The target is a DUF4373 domain-containing protein from Bacteroides fragilis.

Target sequence: MAIPYGGINYFPVGVNFMEENAMEVIEAKYGIKSPAIVLKLLCKIYKEGYFIRWDEEQCLIFANKAGREVQAAEVQGIIEILFIKGILDRDSYLENGILTSANIQKVWVEATKRRKRAVGTPLPDGENGKGKQKTGQCIHTTGN

Starting minibinder: QSEKERMAALLNPEEREDFLEIYEIIEEAEANGEEVSEEFLNQFEIFWRVTKARAEREEAKKNQ

Modelled complex:
Amino acid sequence: MAIPYGGINYFPVGVNFMEENAMEVIEAKYGIKSPAIVLKLLCKIYKEGYFIRWDEEQCLIFANKAGREVQAAEVQGIIEILFIKGILDRDSYLENGILTSANIQKVWVEATKRRKRAVGTPLPDGENGKGKQKTGQCIHTTGN
Amino acid sequence: QSEKERMAALLNPEEREDFLEIYEIIEEAEANGEEVSEEFLNQFEIFWRVTKARAEREEAKKNQ
């Protein structure tokens, strides 16, 4: 398997997510395709490291990949509702050009805490798969 | 006061605990002479920015 990147291959979704006010508003305005658009967006964010850069070009590319029936204007309108309802963080978008949220960052925090507990040796970058940052050769950690 | 303590003081209790646990991971790596990856530091910075912005919005609501 390839070297792990910063993202995750699954994320928690509350069982009532589709019944939340934000999702009801989105579906009322953009129709039955809109929950799929939201899911595709969330998958992209979690898979690509708990945030993604976002601008008009990225929105167009995303809409094109999402499907023939998906317009960039619809995607951006959905995102605006996600900002209004607090599901995505507007300040991060306006200030840094990224899509993320406190809840998404909390998933990263929980994954990081779980990894620390499971091995007892936190390894932000302990593998020698890169080799760029430290000249240390194969280090047998003395943690045995 | 250290910067860590000033940053933590801006956060609610749950967020504060989360922040301090991640900060400790960085501190332990530095104390052991280990490098912390750019990816991890970038993620921590984003976590901090998002959490601080949320805390600032809560303070602004009190001062309307």
């Amino acid at each position: 398997m390839a070297i792990p990147y910063g993202g995750i291959n699954y994320f928690p979704v509350g069982v009532n997510f589709m019944e939340e006010n934000a999702m009801e508003v989105i579906e009322a305005k953009y129709g039955i395709k809109s929950p799929a658009i939201v899911l595709k967006l969330l998958c992209k964010i979690y898979k690509e490291g708990y945030f993604i850069r976002w601008d008009e070009e990225q929105c167009l590319i995303f809409a094109n990949k999402a499907g023939r029936e998906v317009q960039a204007a619809e995607v951006q309108g959905i995102i605006e509702i996600l900002f209004i309802k607090g599901i995505l963080d507007r300040d991060s978008y306006l200030e840094n050009g990224i899509l993320t949220s406190a809840n998404i960052q909390k998933v990263w925090v929980e994954a990081t805490k779980r990894r620390k507990r499971a091995v007892g040796t936190p390894l932000p970058d302990g593998e020698n798969g890169k080799g760029k940052q430290k000249t240390g050769q194969c280090i047998h950690t003395t943690g045995n | 006061q250290s910067e860590k303590e000033r940053m933590a003081a801006l956060l609610n209790p749950e967020e504060r605990e989360d922040f301090l646990e991640i900060y400790e991971i960085i501190e332990e790596a530095e104390a052991n002479g280990e490098e912390v990856s750019e990816e991890f530091l970038n993620q921590f910075e984003i976590f901090w920015r998002v959490t601080k912005a949320r805390a600032e919005r809560e303070e602004a609501k009190k001062n309307q």

All structures and binding effects here come from computed predictions of the complex, not from measurement.

Round 1 makes F47Q in the binder's third helix, and the predicted effect is strongly negative. In the starting design, the first incumbent, Phe47 lies against the target's Gln105, Trp108 and Val109, and forms a backbone hydrogen bond with Gln105. With glutamine, the binder cannot be placed reliably. A polar amide is probably a poor substitute for a ring on this largely hydrophobic patch.

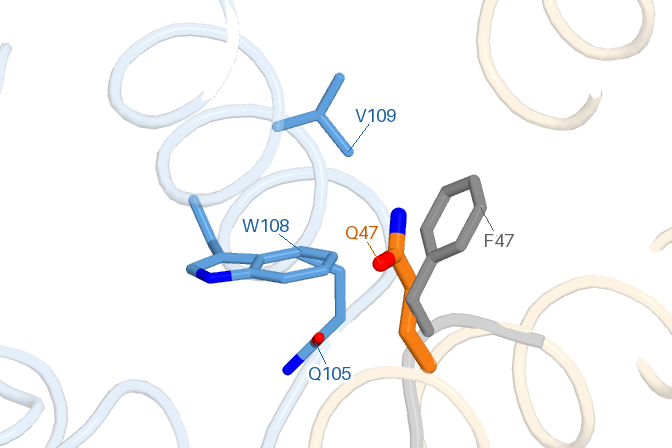
F47Q overlaid on the earlier pose, with the old side chain in gray, the new one in orange, and target residues Gln105, Trp108 and Val109 in blue. These views use one predicted model apiece and draw its polar contacts as dashes; the text counts only contacts that most of the models share.

In round 2, I25R has a large negative predicted effect. Ile25, in the binder's second helix, rests against the target's Lys116 and Pro122, whereas the arginine variant finds no dependable binding mode. Putting a positive charge beside that lysine is a plausible cause.

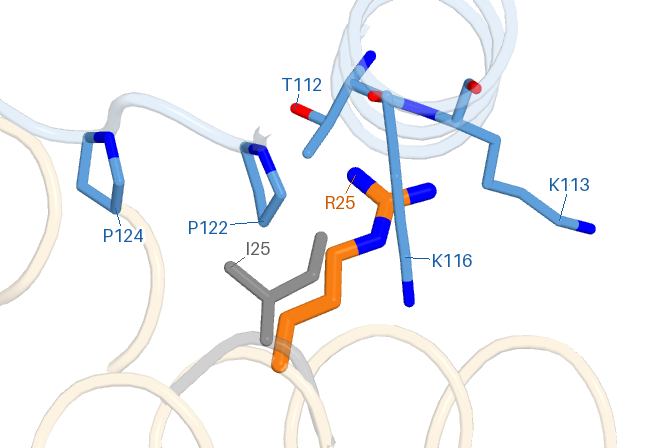
I25R overlaid on the earlier pose, near target Thr112, Lys113, Lys116 and Pro122.

Round 3 tries F40M, with a sharply negative predicted effect. Phe40, in the binder's third helix, contacts the target's Trp108, Thr112 and Pro124. Methionine is also hydrophobic, yet the modelled complex becomes uncertain, which suggests that the flat, rigid shape of the ring matters.

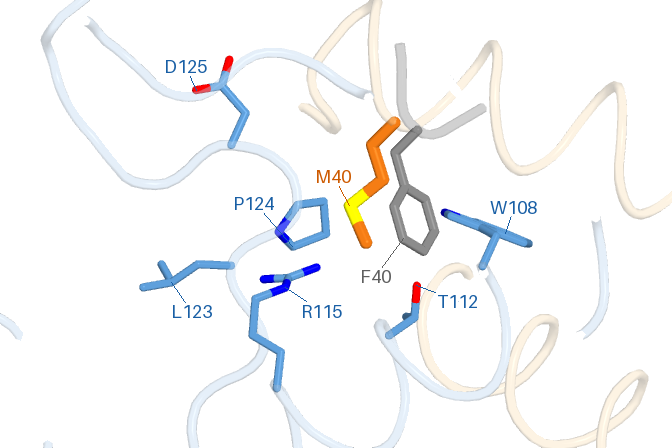
F40M overlaid on the earlier pose, near target Trp108, Thr112 and Pro124.

For R49H in round 4, the predicted effect is positive. Arg49, in the binder's third helix, only grazes the target's Asn96, and histidine makes no consistent contact, so the contacts do not explain the gain. The R49H design becomes the incumbent.

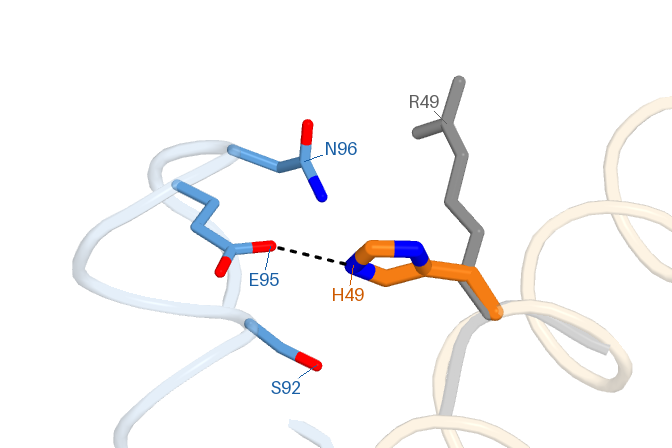
R49H beside target Ser92, Glu95 and Asn96.

Round 5 introduces F47L, and its predicted effect is negative. Leucine still touches the target's Gln105 but leaves Trp108 and Val109 for Tyr50, which also takes over the backbone hydrogen bond. The binder shifts, and its loop residues 34 to 36 gain contacts with the target's Met1 and Ile3. Meanwhile, binder Glu28 loses a salt bridge to target Lys116, binder Gln43 its hydrogen bond to Gln105, and binder Phe44 its contact with Trp108. Leucine seems to preserve more than glutamine did, but to be too small to hold the original arrangement.

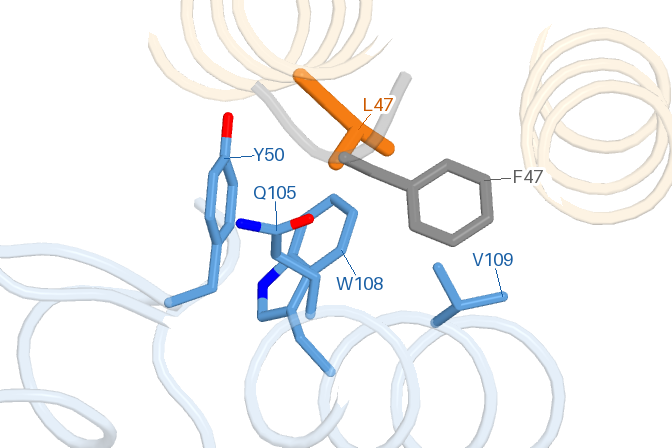
F47L with target Tyr50, Gln105, Trp108 and Val109.

The mutation in round 6 is D18E, whose predicted effect is strongly negative. Asp18, in the binder's second helix, forms salt bridges with the target's Lys106 and Lys113, touches Val109 and sits close to Glu110. Glutamate keeps the charge, but no trustworthy complex emerges. Its extra methylene may carry the carboxylate out of position between the lysines, or too near the like charge of Glu110.

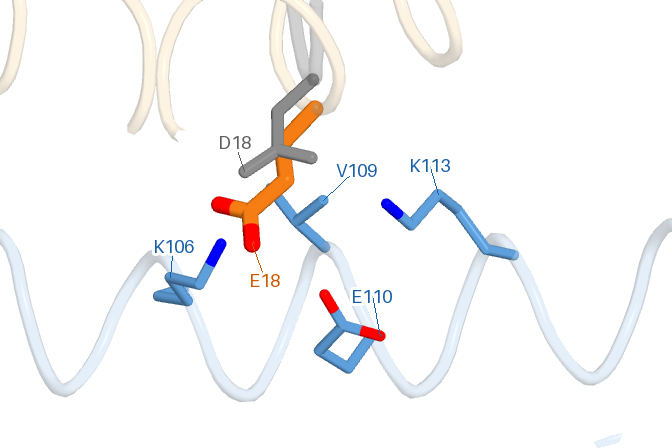
D18E overlaid on the earlier pose, among target Lys106, Val109, Glu110 and Lys113.

Round 7 tests R54Y, and the predicted effect is heavily negative. Arg54, late in the binder's third helix, lies against the target's Ala102 and hydrogen bonds to Asn103. With tyrosine, the binder's position is unresolved. The stiff ring may fit badly here, or the positive charge may be missed.

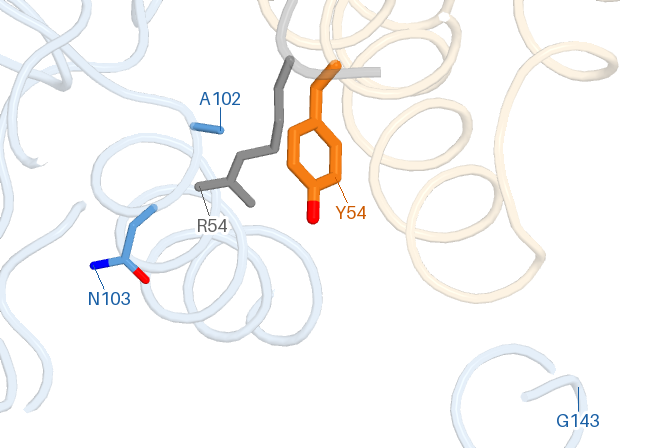
R54Y near target Ala102 and Asn103.

R54K follows in round 8, with a positive predicted effect. Lysine gives up the hydrogen bond to the target's Asn103 and only brushes Ala102. Binder Phe47 and Val50 also lose side-chain contacts with target Gln105 and Ser101, respectively. These losses do not account for an improvement, but they imply that the Asn103 bond is dispensable. R54K joins R49H in the incumbent.

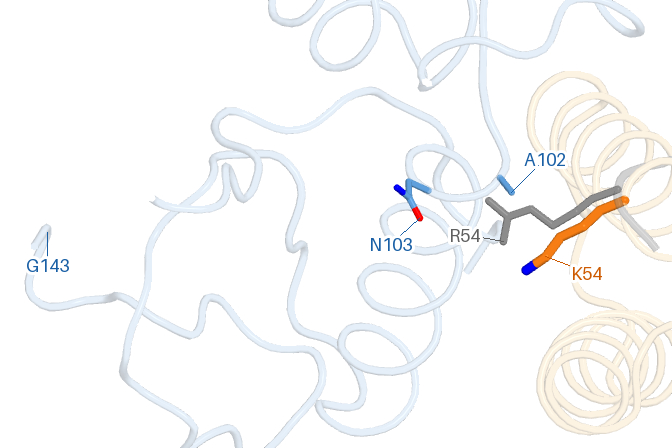
R54K near target Ala102 and Asn103.

In round 9 the mutation is F40D, and the predicted effect is severely negative. The incumbent's Phe40 nestles among the target's Ile3, Trp108 and Thr112, while the aspartate variant has no reliable placement. Removing the ring may be enough to explain this, as with methionine, and a charge in such nonpolar surroundings probably adds to the cost.

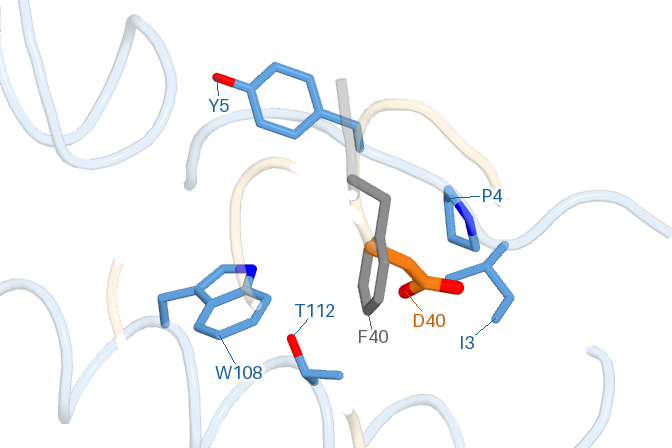
F40D overlaid on the earlier pose, near target Ile3, Tyr5, Trp108 and Thr112.

Round 10 combines D18E+E34K, for a large negative predicted effect. Binder Asp18 still bridges the target's Lys106 and Lys113 in the incumbent, while Glu34, in a binder loop, only skims the target's Met1. The double mutant yields no credible complex. D18E did the same alone in round 6, so this says little about Lys34.

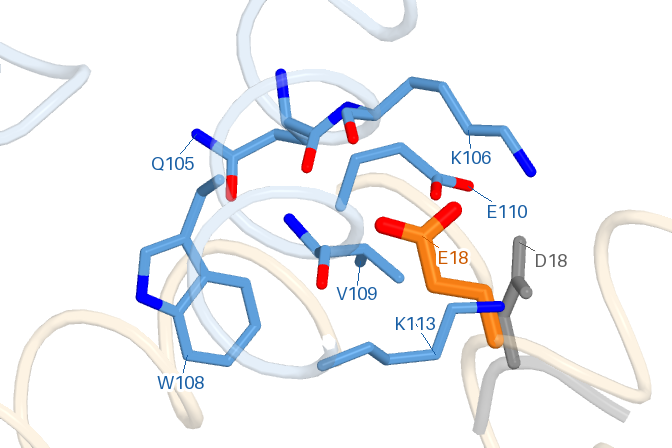
D18E overlaid on the earlier pose, with target Lys106, Val109, Glu110 and Lys113.

With I25M+T51N in round 11, the predicted effect is positive. Met25 keeps the contact that Ile25 made with the target's Lys116, consistent with an uncharged, hydrophobic side chain suiting the lysine's hydrocarbon stem. In the binder's third helix, Thr51 had no stable partner, and Asn51 lightly touches the target's Ala102 and Gln105. Neither mutation is tested alone, so the gain belongs to the pair, and both enter the incumbent.

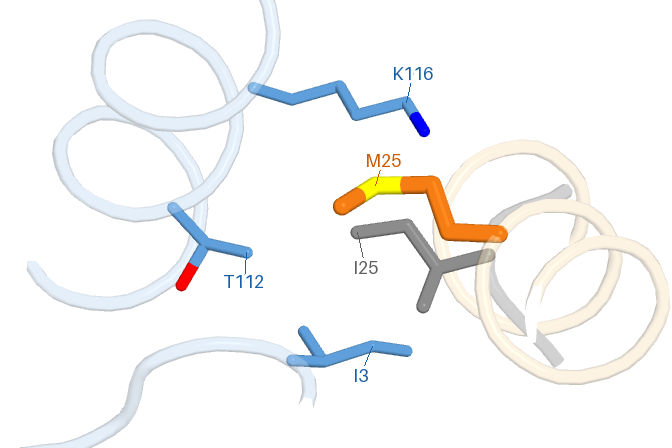
I25M with target Ile3, Thr112 and Lys116.

Round 12 makes F44L, and the predicted effect is neutral. Leucine meets the target's Trp108 as Phe44 did from the binder's third helix. In addition, binder Gln43 gains a hydrogen bond to target Tyr5, and binder Phe47 regains its side-chain contact with Gln105. Hydrophobic contact without a ring appears sufficient at position 44, but with no clear gain the incumbent keeps phenylalanine.

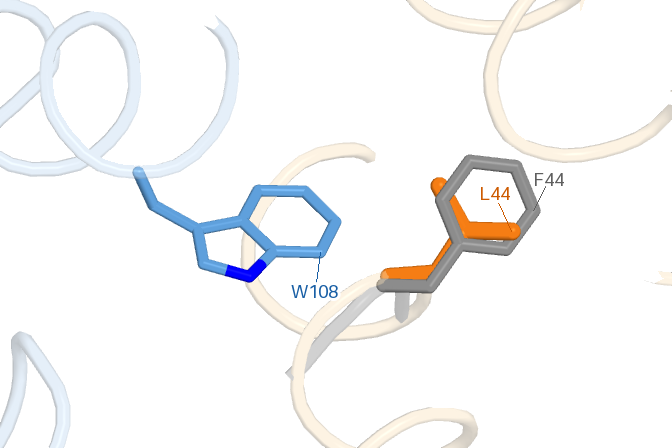
F44L against target Trp108.

Round 13 pairs Q43A+H49R, and here the predicted effect is strongly negative. Gln43, in the binder's third helix, contacts the target's Tyr5 and Trp108 and hydrogen bonds to Gln105. Alanine retains only Tyr5 and adds a backbone hydrogen bond to target Tyr50, while the restored Arg49 hydrogen bonds to target Asn96. The binder moves, with its Glu35 and Ser37 bonding to the backbone of target Ile3. Binder Phe44 leaves Trp108, binder Ile46 leaves target Ile98, and binder Phe47 loses its backbone bond to Gln105. Truncating Gln43 plausibly loosens the center of the interface, but H49R also undoes an earlier gain, so the blame cannot be apportioned.

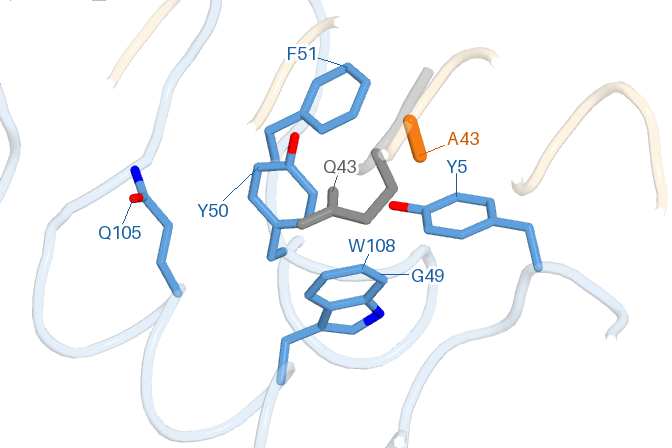
Q43A with target Tyr5, Tyr50, Gln105 and Trp108.

The predicted effect of K54E, in round 14, is negative. The light touch between binder Lys54 and target Ala102 disappears, although binder Phe47 recovers its side-chain contact with Gln105. Such small changes explain little. Taken with the arginine and tyrosine variants, the result suggests that a flexible, positively charged side chain suits this position, perhaps because the target's Asp89 and Asp91 lie near this end of the helix.

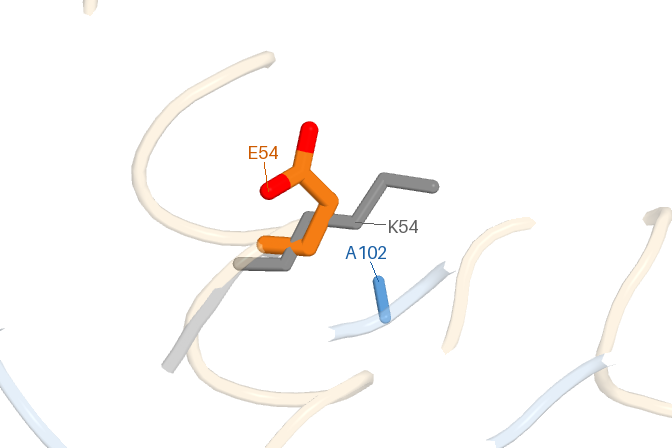
K54E near target Ala102.

Round 15 brings F40L, with a steeply negative predicted effect. Binder Phe40 now contacts the target's Ile3, Tyr5, Trp108 and Thr112, and leucine holds on to none of them. The binder shifts: its Glu21 and Ile22 move against target Val109, and its Gln43 forms a backbone hydrogen bond with target Tyr50. Its Ile22 also leaves Thr112, and its Asp18 draws away from Glu110 but loses the salt bridge to Lys113. As with methionine, hydrophobicity alone seems unable to replace the ring.

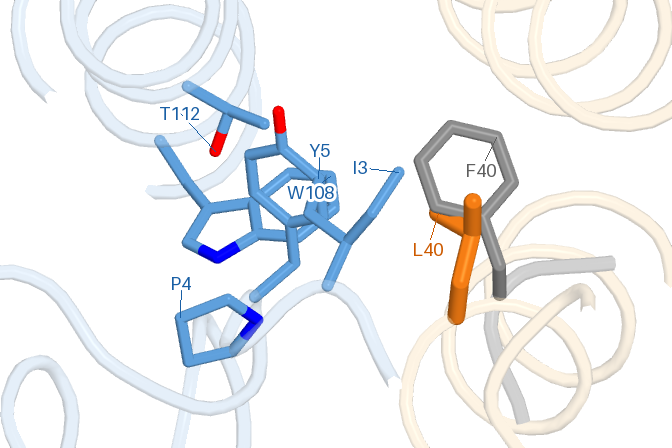
F40L with target Ile3, Tyr5, Trp108 and Thr112.

In round 16, E35L+E45Q has essentially no predicted effect. Glu35, in the binder's loop, makes only glancing contact with the target's Met1 and Ala2, and Leu35 has no lasting partner. Position 45, in the third helix, engages the target with neither side chain. The binder shifts and its Ile22 loses contact with target Trp108, without a clear net cost. Both positions appear peripheral, and the incumbent stands.

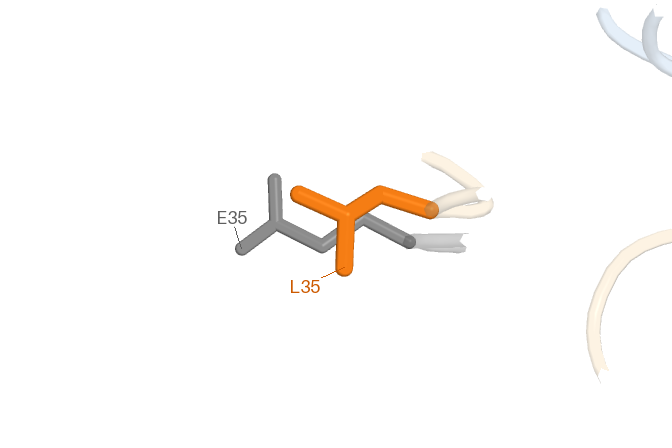
E35L, with no target residue close enough to be drawn.

The best design overall carries I25M+R49H+T51N+R54K. It is predicted to bind much better than the starting design, through a confidently modelled interface.

Final minibinder: QSEKERMAALLNPEEREDFLEIYEMIEEAEANGEEVSEEFLNQFEIFWHVNKAKAEREEAKKNQ

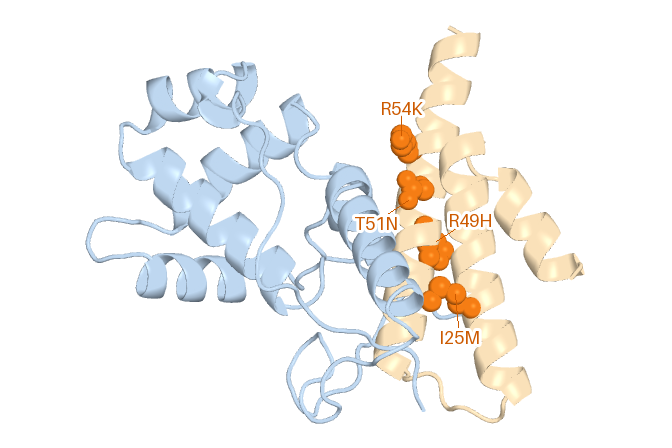
The whole final complex, with the target in pale blue, the binder in pale orange, and side chains that differ from the start as orange spheres.

The predictions favor a binder that covers the target helix bearing Gln105, Trp108, Val109 and Thr112 with well-fitted hydrophobic side chains. Phenylalanine is preferred at binder positions 40 and 47, with Phe40 also reaching the target's Ile3 and Tyr5. Position 44 accepts phenylalanine or leucine. Gln43, which hydrogen bonds to target Gln105, is worth keeping, although it was changed only as part of a pair. Binder Ile22, Ile46 and Val50 extend the hydrophobic surface, but were never varied.

Charge pairs flank that surface. The predictions favor aspartate specifically at binder position 18, facing target Lys106 and Lys113. The untested salt bridges from binder Glu21 to target Lys113, and from binder Arg57 to target Asp89 and Asp91, persist in the best design. Binder position 25 suits an uncharged, hydrophobic residue against target Lys116, with methionine favored when combined with Asn51. His49 and Lys54 are preferred even though they make little direct contact.

The changes the predictions disfavor are loss of the ring at binder position 40 or 47, a longer acid at 18, arginine at 25, and tyrosine or glutamate at 54. New contacts with the target's N-terminus or Tyr50 do not make up, in these models, for a weakened hold around Trp108.